User: The target is a DUF3224 domain-containing protein from Pseudoalteromonas.

Target sequence: MSKFTIESWQENDVMKGKNTQASLRSAVIKKHYVGVLQGTSVTHYSLYYLPNGSATFTGIEVFTGQYQASEGSISLLHEGLFEHGEAKGALTVIEGSGTEQLKTISGTAHFCAGEQKEHELHTHFSL

Starting minibinder: MAFDLAEYLSERGYANYFKLAFLASQFGLSLSEFEELLKSPEGRREFKRLYRSVYRRFRRAARENPEDTNYAKMPRMFERFYRYVMESQ

A model of the two together, with the target as the first chain:
């Protein structure tokens, strides 16, 4: 089990939407992980908000630290949806991106994040 | 005591960043501008006025789009946040 908190979230307009229009934003997010993943990450998102308050997001997260005591970095592709008060993400390890002891890392992960400080990341990684 | 949006968000995580960025956009504000607005009593009074206007629009959107479950939830989506801001004095 891996748990994460958000250390920072810096969001910027890319294309402003008005009341009834969609908008495109970007965000740089820093996270802290404890558990099976132990370390920190930086994520860059593209965020597309519909007028109904839902959002589609995609981006790349670069984690640095340990996976099950193996040191290195892991890069993850995110595909996600915010709706009904929850952000759900499906993550895939970017093939060939692992470093150090994690050079062969592969697999997937997912999260469902509501209105709480600490979130669970469910990892299905292989070395 | 001033309301601190950054602190509120850090304690409530991922979903609230999406939710409140959307709400701020309905006022024509960035998250940073929204944070600044909420720091003063005058700004919170303005937020109350803006929120009431946006709430009416959300109710209309829900009625006009009955098949869209996102619109159906929109009028109540921000009620907890609104109460939290108004009670933080």

Model: The structures and binding effects described here, however plausible, are computed rather than measured.

User: The first step is A21G+L31M+R57M+Y71D in the binder. Which way does binding move?

Model: Neither way, by prediction. M31 gains backbone bonding and packing with target E11, but M57 loses the hydrogen bond to target N19, and D71 gives up packing against target P51 and N52. Gains and losses may cancel. The starting design remains the parent sequence, the best so far.

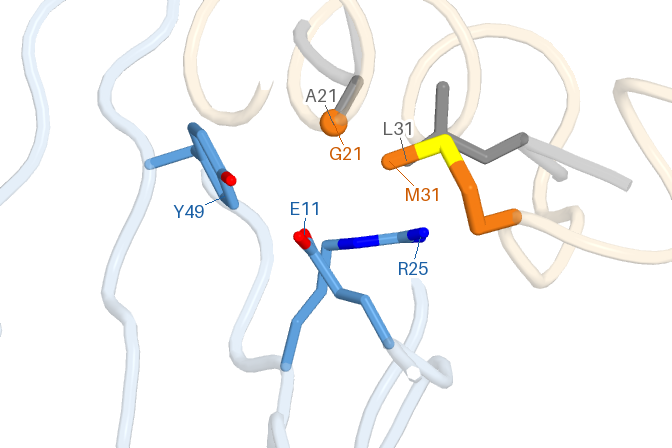
A21G and L31M near target E11, R25 and Y49, with old side chains gray, new ones orange and target residues blue. Only one of the repeated predictions is pictured each time, with dashes for its possible hydrogen bonds; some don't hold up in repeat predictions, and the text doesn't count them.

User: Would A15M+F18L+Y71K+R80V be worth keeping?

Model: No, predicted binding declines sharply. In the parent sequence, F18 on helix 2 sits among target W9, L47, F57 and F82. The variant cannot be placed reliably on the target, so its contacts cannot show which mutation is responsible.

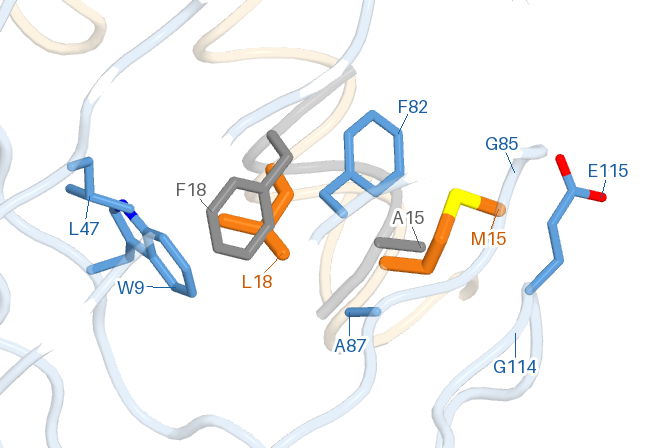
F18L and A15M with target W9, L47, F82 and G114.

User: True or false: S32Q would outperform the parent sequence.

Model: False, they are predicted to tie. S32 on helix 3 has no lasting contact, and glutamine only grazes target Q10. Serine stays.

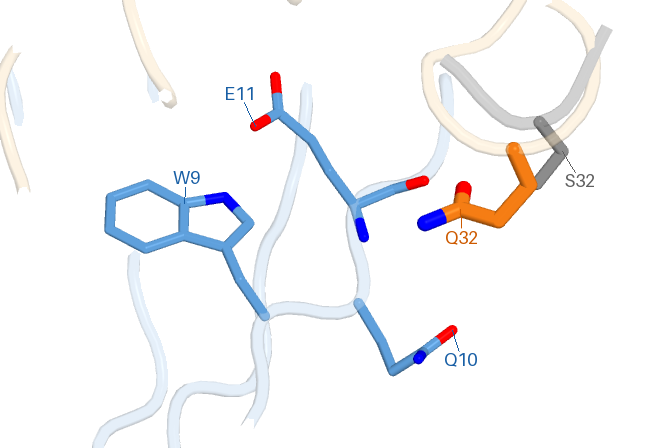
S32Q near target W9, Q10 and E11.

User: Does G13A+A15Q+A21L+Q26N retain, exceed or fall short of the parent's binding?

Model: It is predicted to fall far short. Q15 bonds to the backbone of target G114, and L21 rests against target E11, R25 and Y49. However, binder E11 loses its salt bridge to target K117, and binder Y14 its hydrogen bond to target K31. Larger side chains around the loop preceding helix 2 may disturb the fit.

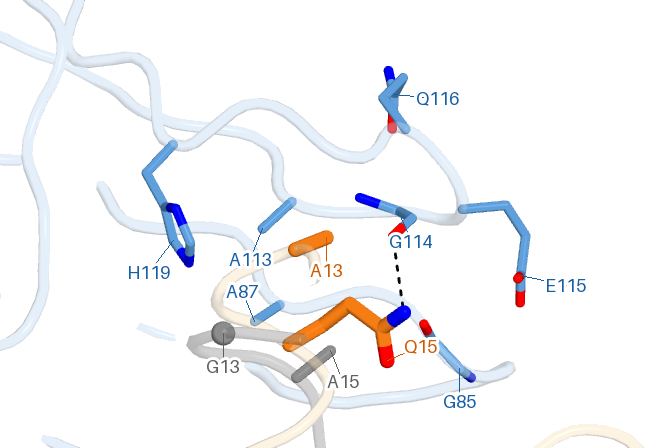
A15Q and G13A near target G85, A113, G114 and H119.

User: How does S10R+Y14L+A21S+Y55I affect the bound state?

Model: It is predicted to be stabilised, and this becomes the parent sequence. On helix 2, S21 hydrogen-bonds to target E11 and R25, charged residues that alanine only brushes and that probably suit a hydroxyl. L14 gives up tyrosine's bonds to target K31 and Y45 but stays against target I6, W9, A87 and F111, a hydrophobic setting suited to leucine. R10 makes only glancing contact, and I55 nothing lasting. No single mutation can be credited.

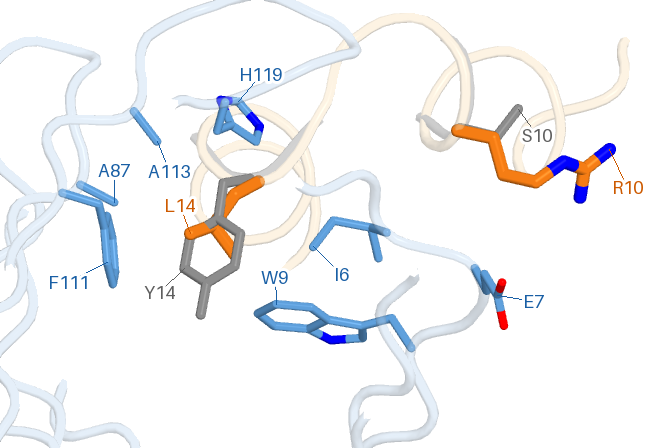
Y14L and S10R with target I6, E7, W9 and F111.

User: Assume K19G is introduced. Is binding predicted to drop?

Model: No, it is predicted to rise, so K19G joins the parent sequence. Lysine's salt bridge to target E115 disappears, and glycine merely skims target F82. Meanwhile, binder A15 settles against target E115, and binder L31 gains a backbone hydrogen bond to target E11. Removing the long side chain may let helix 2 seat better.

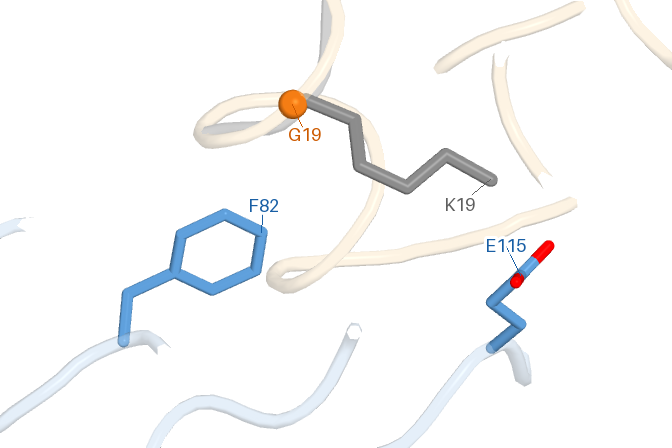
K19G near target F82 and E115.

User: In which direction does F18Y shift binding?

Model: Downward, in the prediction. Tyrosine keeps most of phenylalanine's contacts but loses target Y45, and its hydroxyl gains no hydrogen bond to the target. A polar group is probably costly in this hydrophobic pocket, so F18 stays.

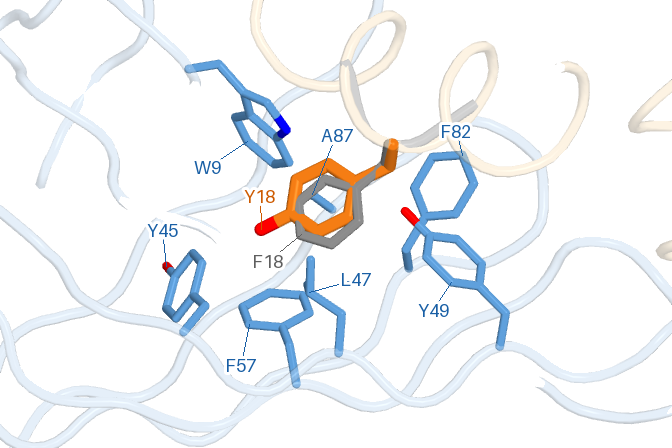
F18Y among target W9, Y45, L47, F57 and F82.

User: Would F18M be worth adopting?

Model: Not especially; predicted binding barely changes, and F18 stays. Flexible, nonpolar methionine reaches the same target residues and keeps the backbone bond to target Y49, suggesting that the pocket does not require a ring.

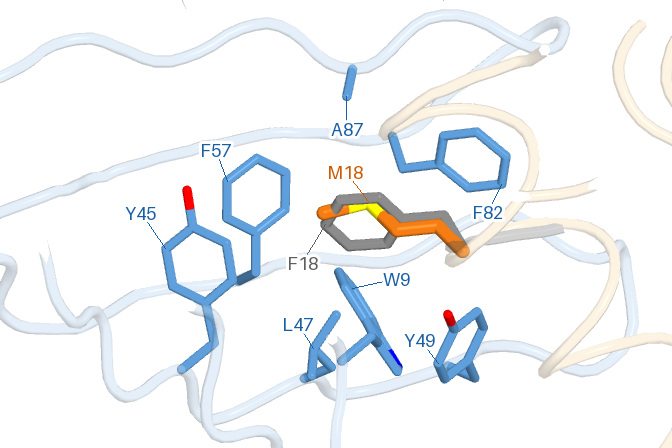
F18M among target W9, Y45, L47, Y49 and F82.

User: True or false: Y17A would bind better than the parent sequence.

Model: False, it is expected to underperform. Y17 on helix 2 covers target I6 and W9, whereas alanine reaches only W9. The lost hydrophobic coverage probably explains the decline.

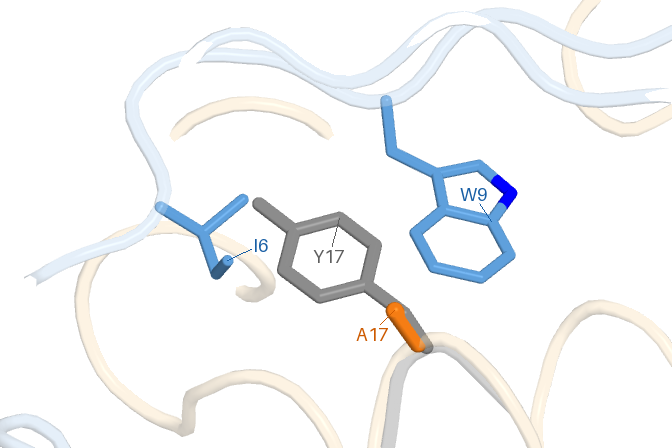
Y17A beside target I6 and W9.

User: Does L14V+Y17H+R57K+M77I match, exceed or fall short of the parent sequence?

Model: Its predicted binding falls short. The shorter V14 loses target A87 and F111, and K57 loses arginine's hold on target N19. H17 still meets target I6 and W9, while I77 adds target F82. An underfilled pocket around binder position 14 is one possible cause.

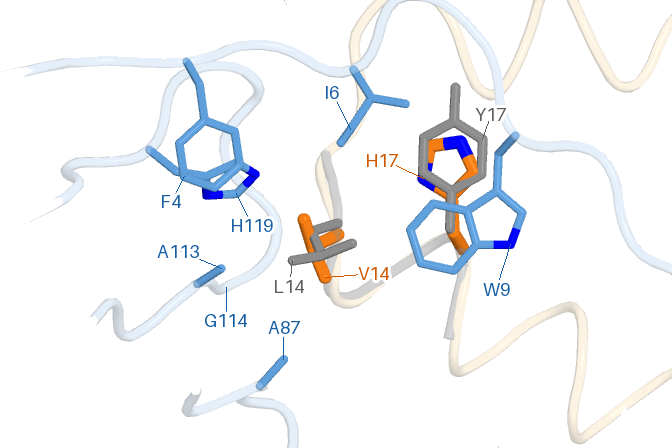
L14V and Y17H with target I6, W9, A87 and H119.

User: What does R12H do to the bound state?

Model: Its computed stability is essentially unaltered, and R12 stays. Histidine at this helix 1 position loses the backbone bond to target Q116, but binder A15 gains one to target G114, which may compensate.

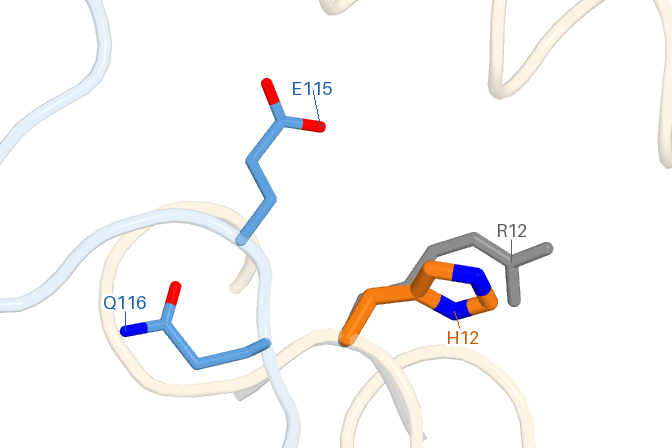
R12H near target E115 and Q116.

User: With G13D, is binding expected to drop?

Model: Yes, a steep drop is predicted. Aspartate in this loop bonds to target G114 and presses against target H119, which glycine hardly touches. But its binder neighbours lose contacts: E11 its packing on target K117, R12 its bond to target Q116, and L14 its packing on target H119. The turn probably needs glycine's small size or backbone freedom.

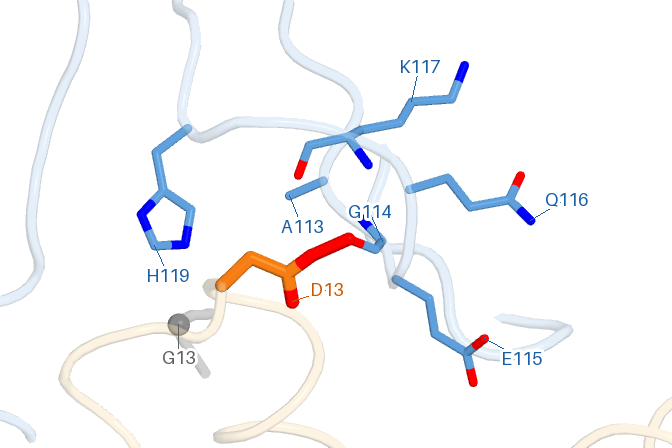
G13D near target G114, Q116, K117 and H119.

User: Which way does binding go with L14Y+F18A+K73Y+E87R?

Model: It is predicted to deteriorate greatly. Y14 hydrogen-bonds to target Y45, but A18 keeps only target F82 from phenylalanine's pocket. Y73 still lies against target H84, and R87 stays off the interface. The emptied pocket is the likeliest cause, though this step does not isolate it.

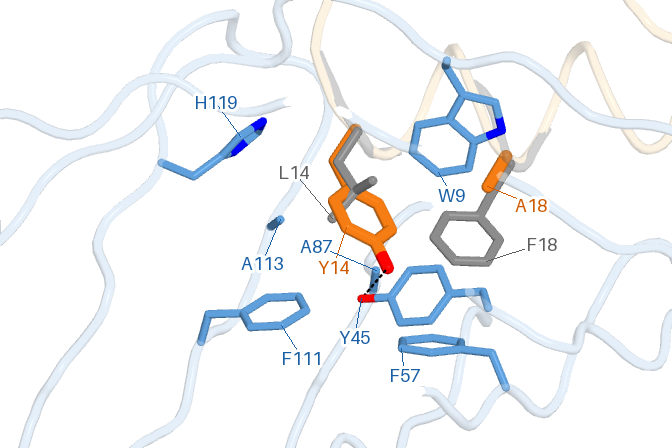
L14Y and F18A with target W9, Y45, F57 and F111.

User: Is N70Y a mutation to keep?

Model: No, modelled binding declines. On helix 5, tyrosine trades asparagine's bond to the backbone of target H84 for bonds to the backbones of target N52 and S54. Binder D68 also loses packing on target N52, and binder T69 its bond to target H84, suggesting that the ring unsettles its neighbours.

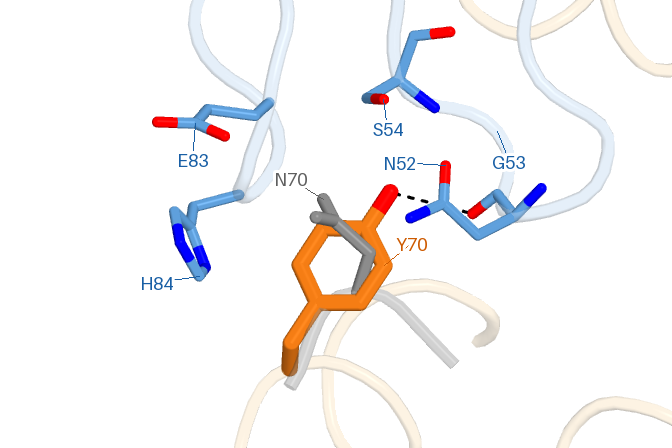
N70Y near target N52, S54, E83 and H84.

User: True or false: K73T would beat the parent sequence.

Model: False, the prediction is a tie, and K73 stays. Threonine keeps the helix 5 packing on target H84 and adds a hydrogen bond to it, but binder T69 loses its own, apparently an even exchange.

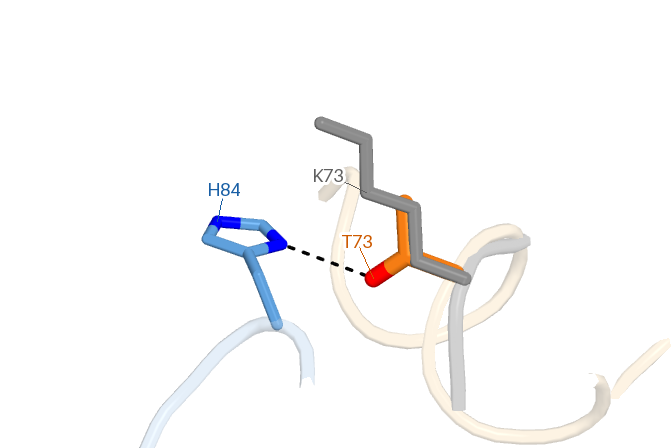
K73T beside target H84.

User: Does E11A+Q26L+F58T+R80F retain the parent's binding, exceed it or fall short?

Model: It falls short in the prediction. Binder E11 and R80 lose their salt bridges to target K117 and E115, respectively. L26 cannot make glutamine's bond to target N19, and T58 loses phenylalanine's contact with target N52. Any of these losses could contribute.

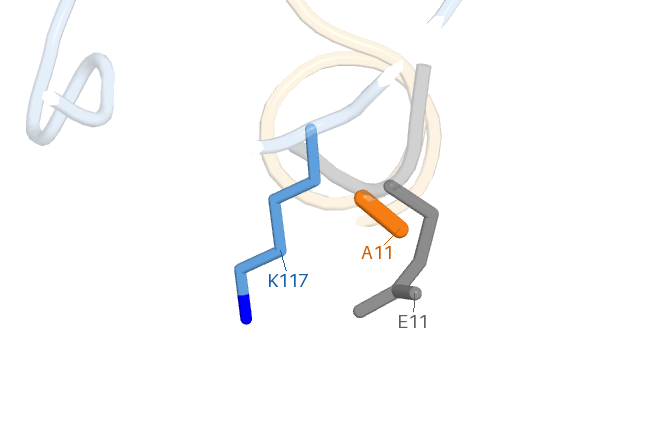
Binder mutation E11A beside target K117.

User: How would you characterise the bound state with R10W+F18M+L29Q+R57H?

Model: Its predicted stability is about the same, so the parent sequence stands. M18 again fills phenylalanine's pocket, and W10 leans on target K117. That gain may offset the hydrogen bonds lost between binder position 29 and target R25, and between binder position 57 and target N19.

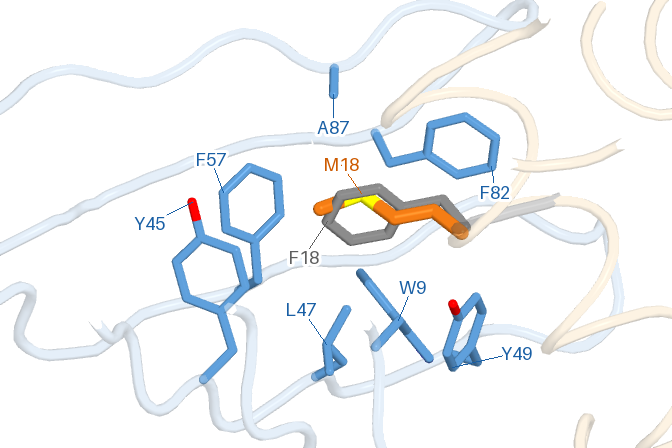
F18M with target W9, Y45, L47, F57 and F82.

User: Suppose N16D+F18P+G19K+F58Y is introduced. Does binding drop?

Model: Yes, it is predicted to drop heavily. D16 replaces a hydrogen bond to target E115 with a nearby like charge. P18 loses target Y45, L47, F57 and A87, and proline may also distort helix 2. K19 restores its salt bridge to target E115 and Y58 bonds to the backbone of target P51, but these gains apparently cannot compensate.

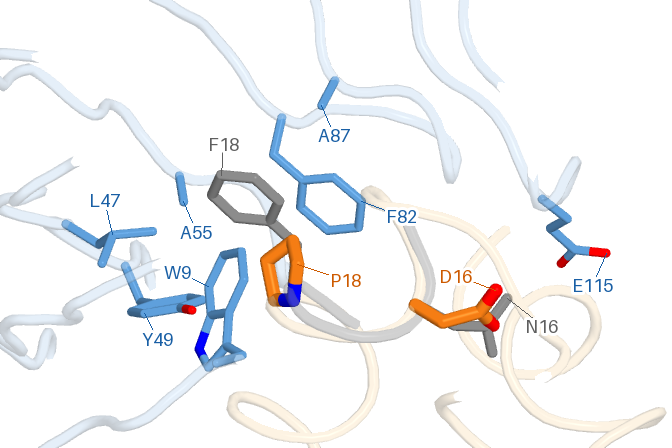
F18P and N16D with target W9, L47, F82 and E115.

User: What is the direction of any change with L29F+F58M+K73L+R80A?

Model: Predicted binding moves downward. F29 keeps its loop's backbone bond to target R25, and L73 still touches target H84. However, M58 on helix 4 loses target N52, and A80 on helix 5 loses the salt bridge to target E115. Either loss could matter.

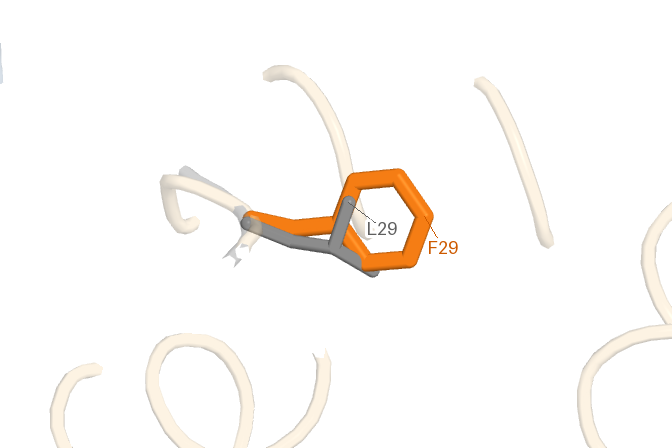
L29F in the binder, with no target residue close enough to be drawn.

User: Which design is best overall?

Model: The predictions favor the starting design with S10R+Y14L+A21S+Y55I and then K19G carried forward.

Final sequence: MAFDLAEYLRERGLANYFGLSFLASQFGLSLSEFEELLKSPEGRREFKRLYRSVIRRFRRAARENPEDTNYAKMPRMFERFYRYVMESQ

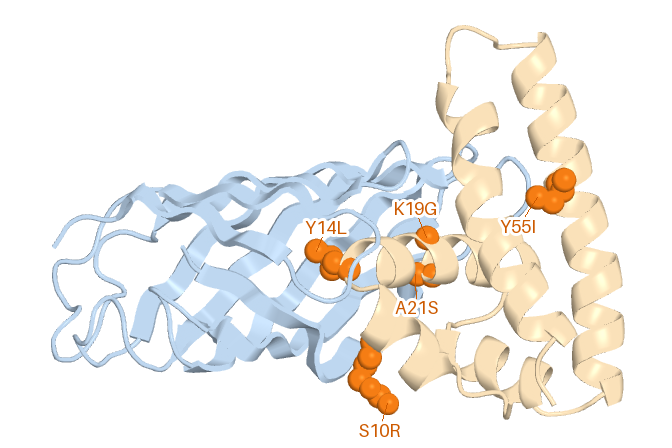
The final complex, with the target pale blue, the binder pale orange and side chains that differ from the start as orange spheres.

User: What does this target want from a binder?

Model: The predictions favor a hydrophobic face on binder helix 2, laid over the target strands around W9. Binder position 18 suits phenylalanine or methionine, and position 17 does better with tyrosine than alanine. Leucine at 14 and a hydrogen-bonding serine at 21 also appear suitable, though their benefit is seen only in combination. Glycine is favored at 13, and over lysine at 19, even at the cost of a salt bridge.

Around that core, the predictions favor binder N70 over tyrosine beside target N52 and H84. Combined mutations suggest, less firmly, keeping binder E11 against target K117, binder N16 and R80 against target E115, and binder F58 against target N52.

They argue against a hydroxyl at binder position 18 or aspartate at 13, and probably against small residues at 14 or 18, proline at 18, and negative charge beside target E115. New contacts are worth judging by what their neighbours lose.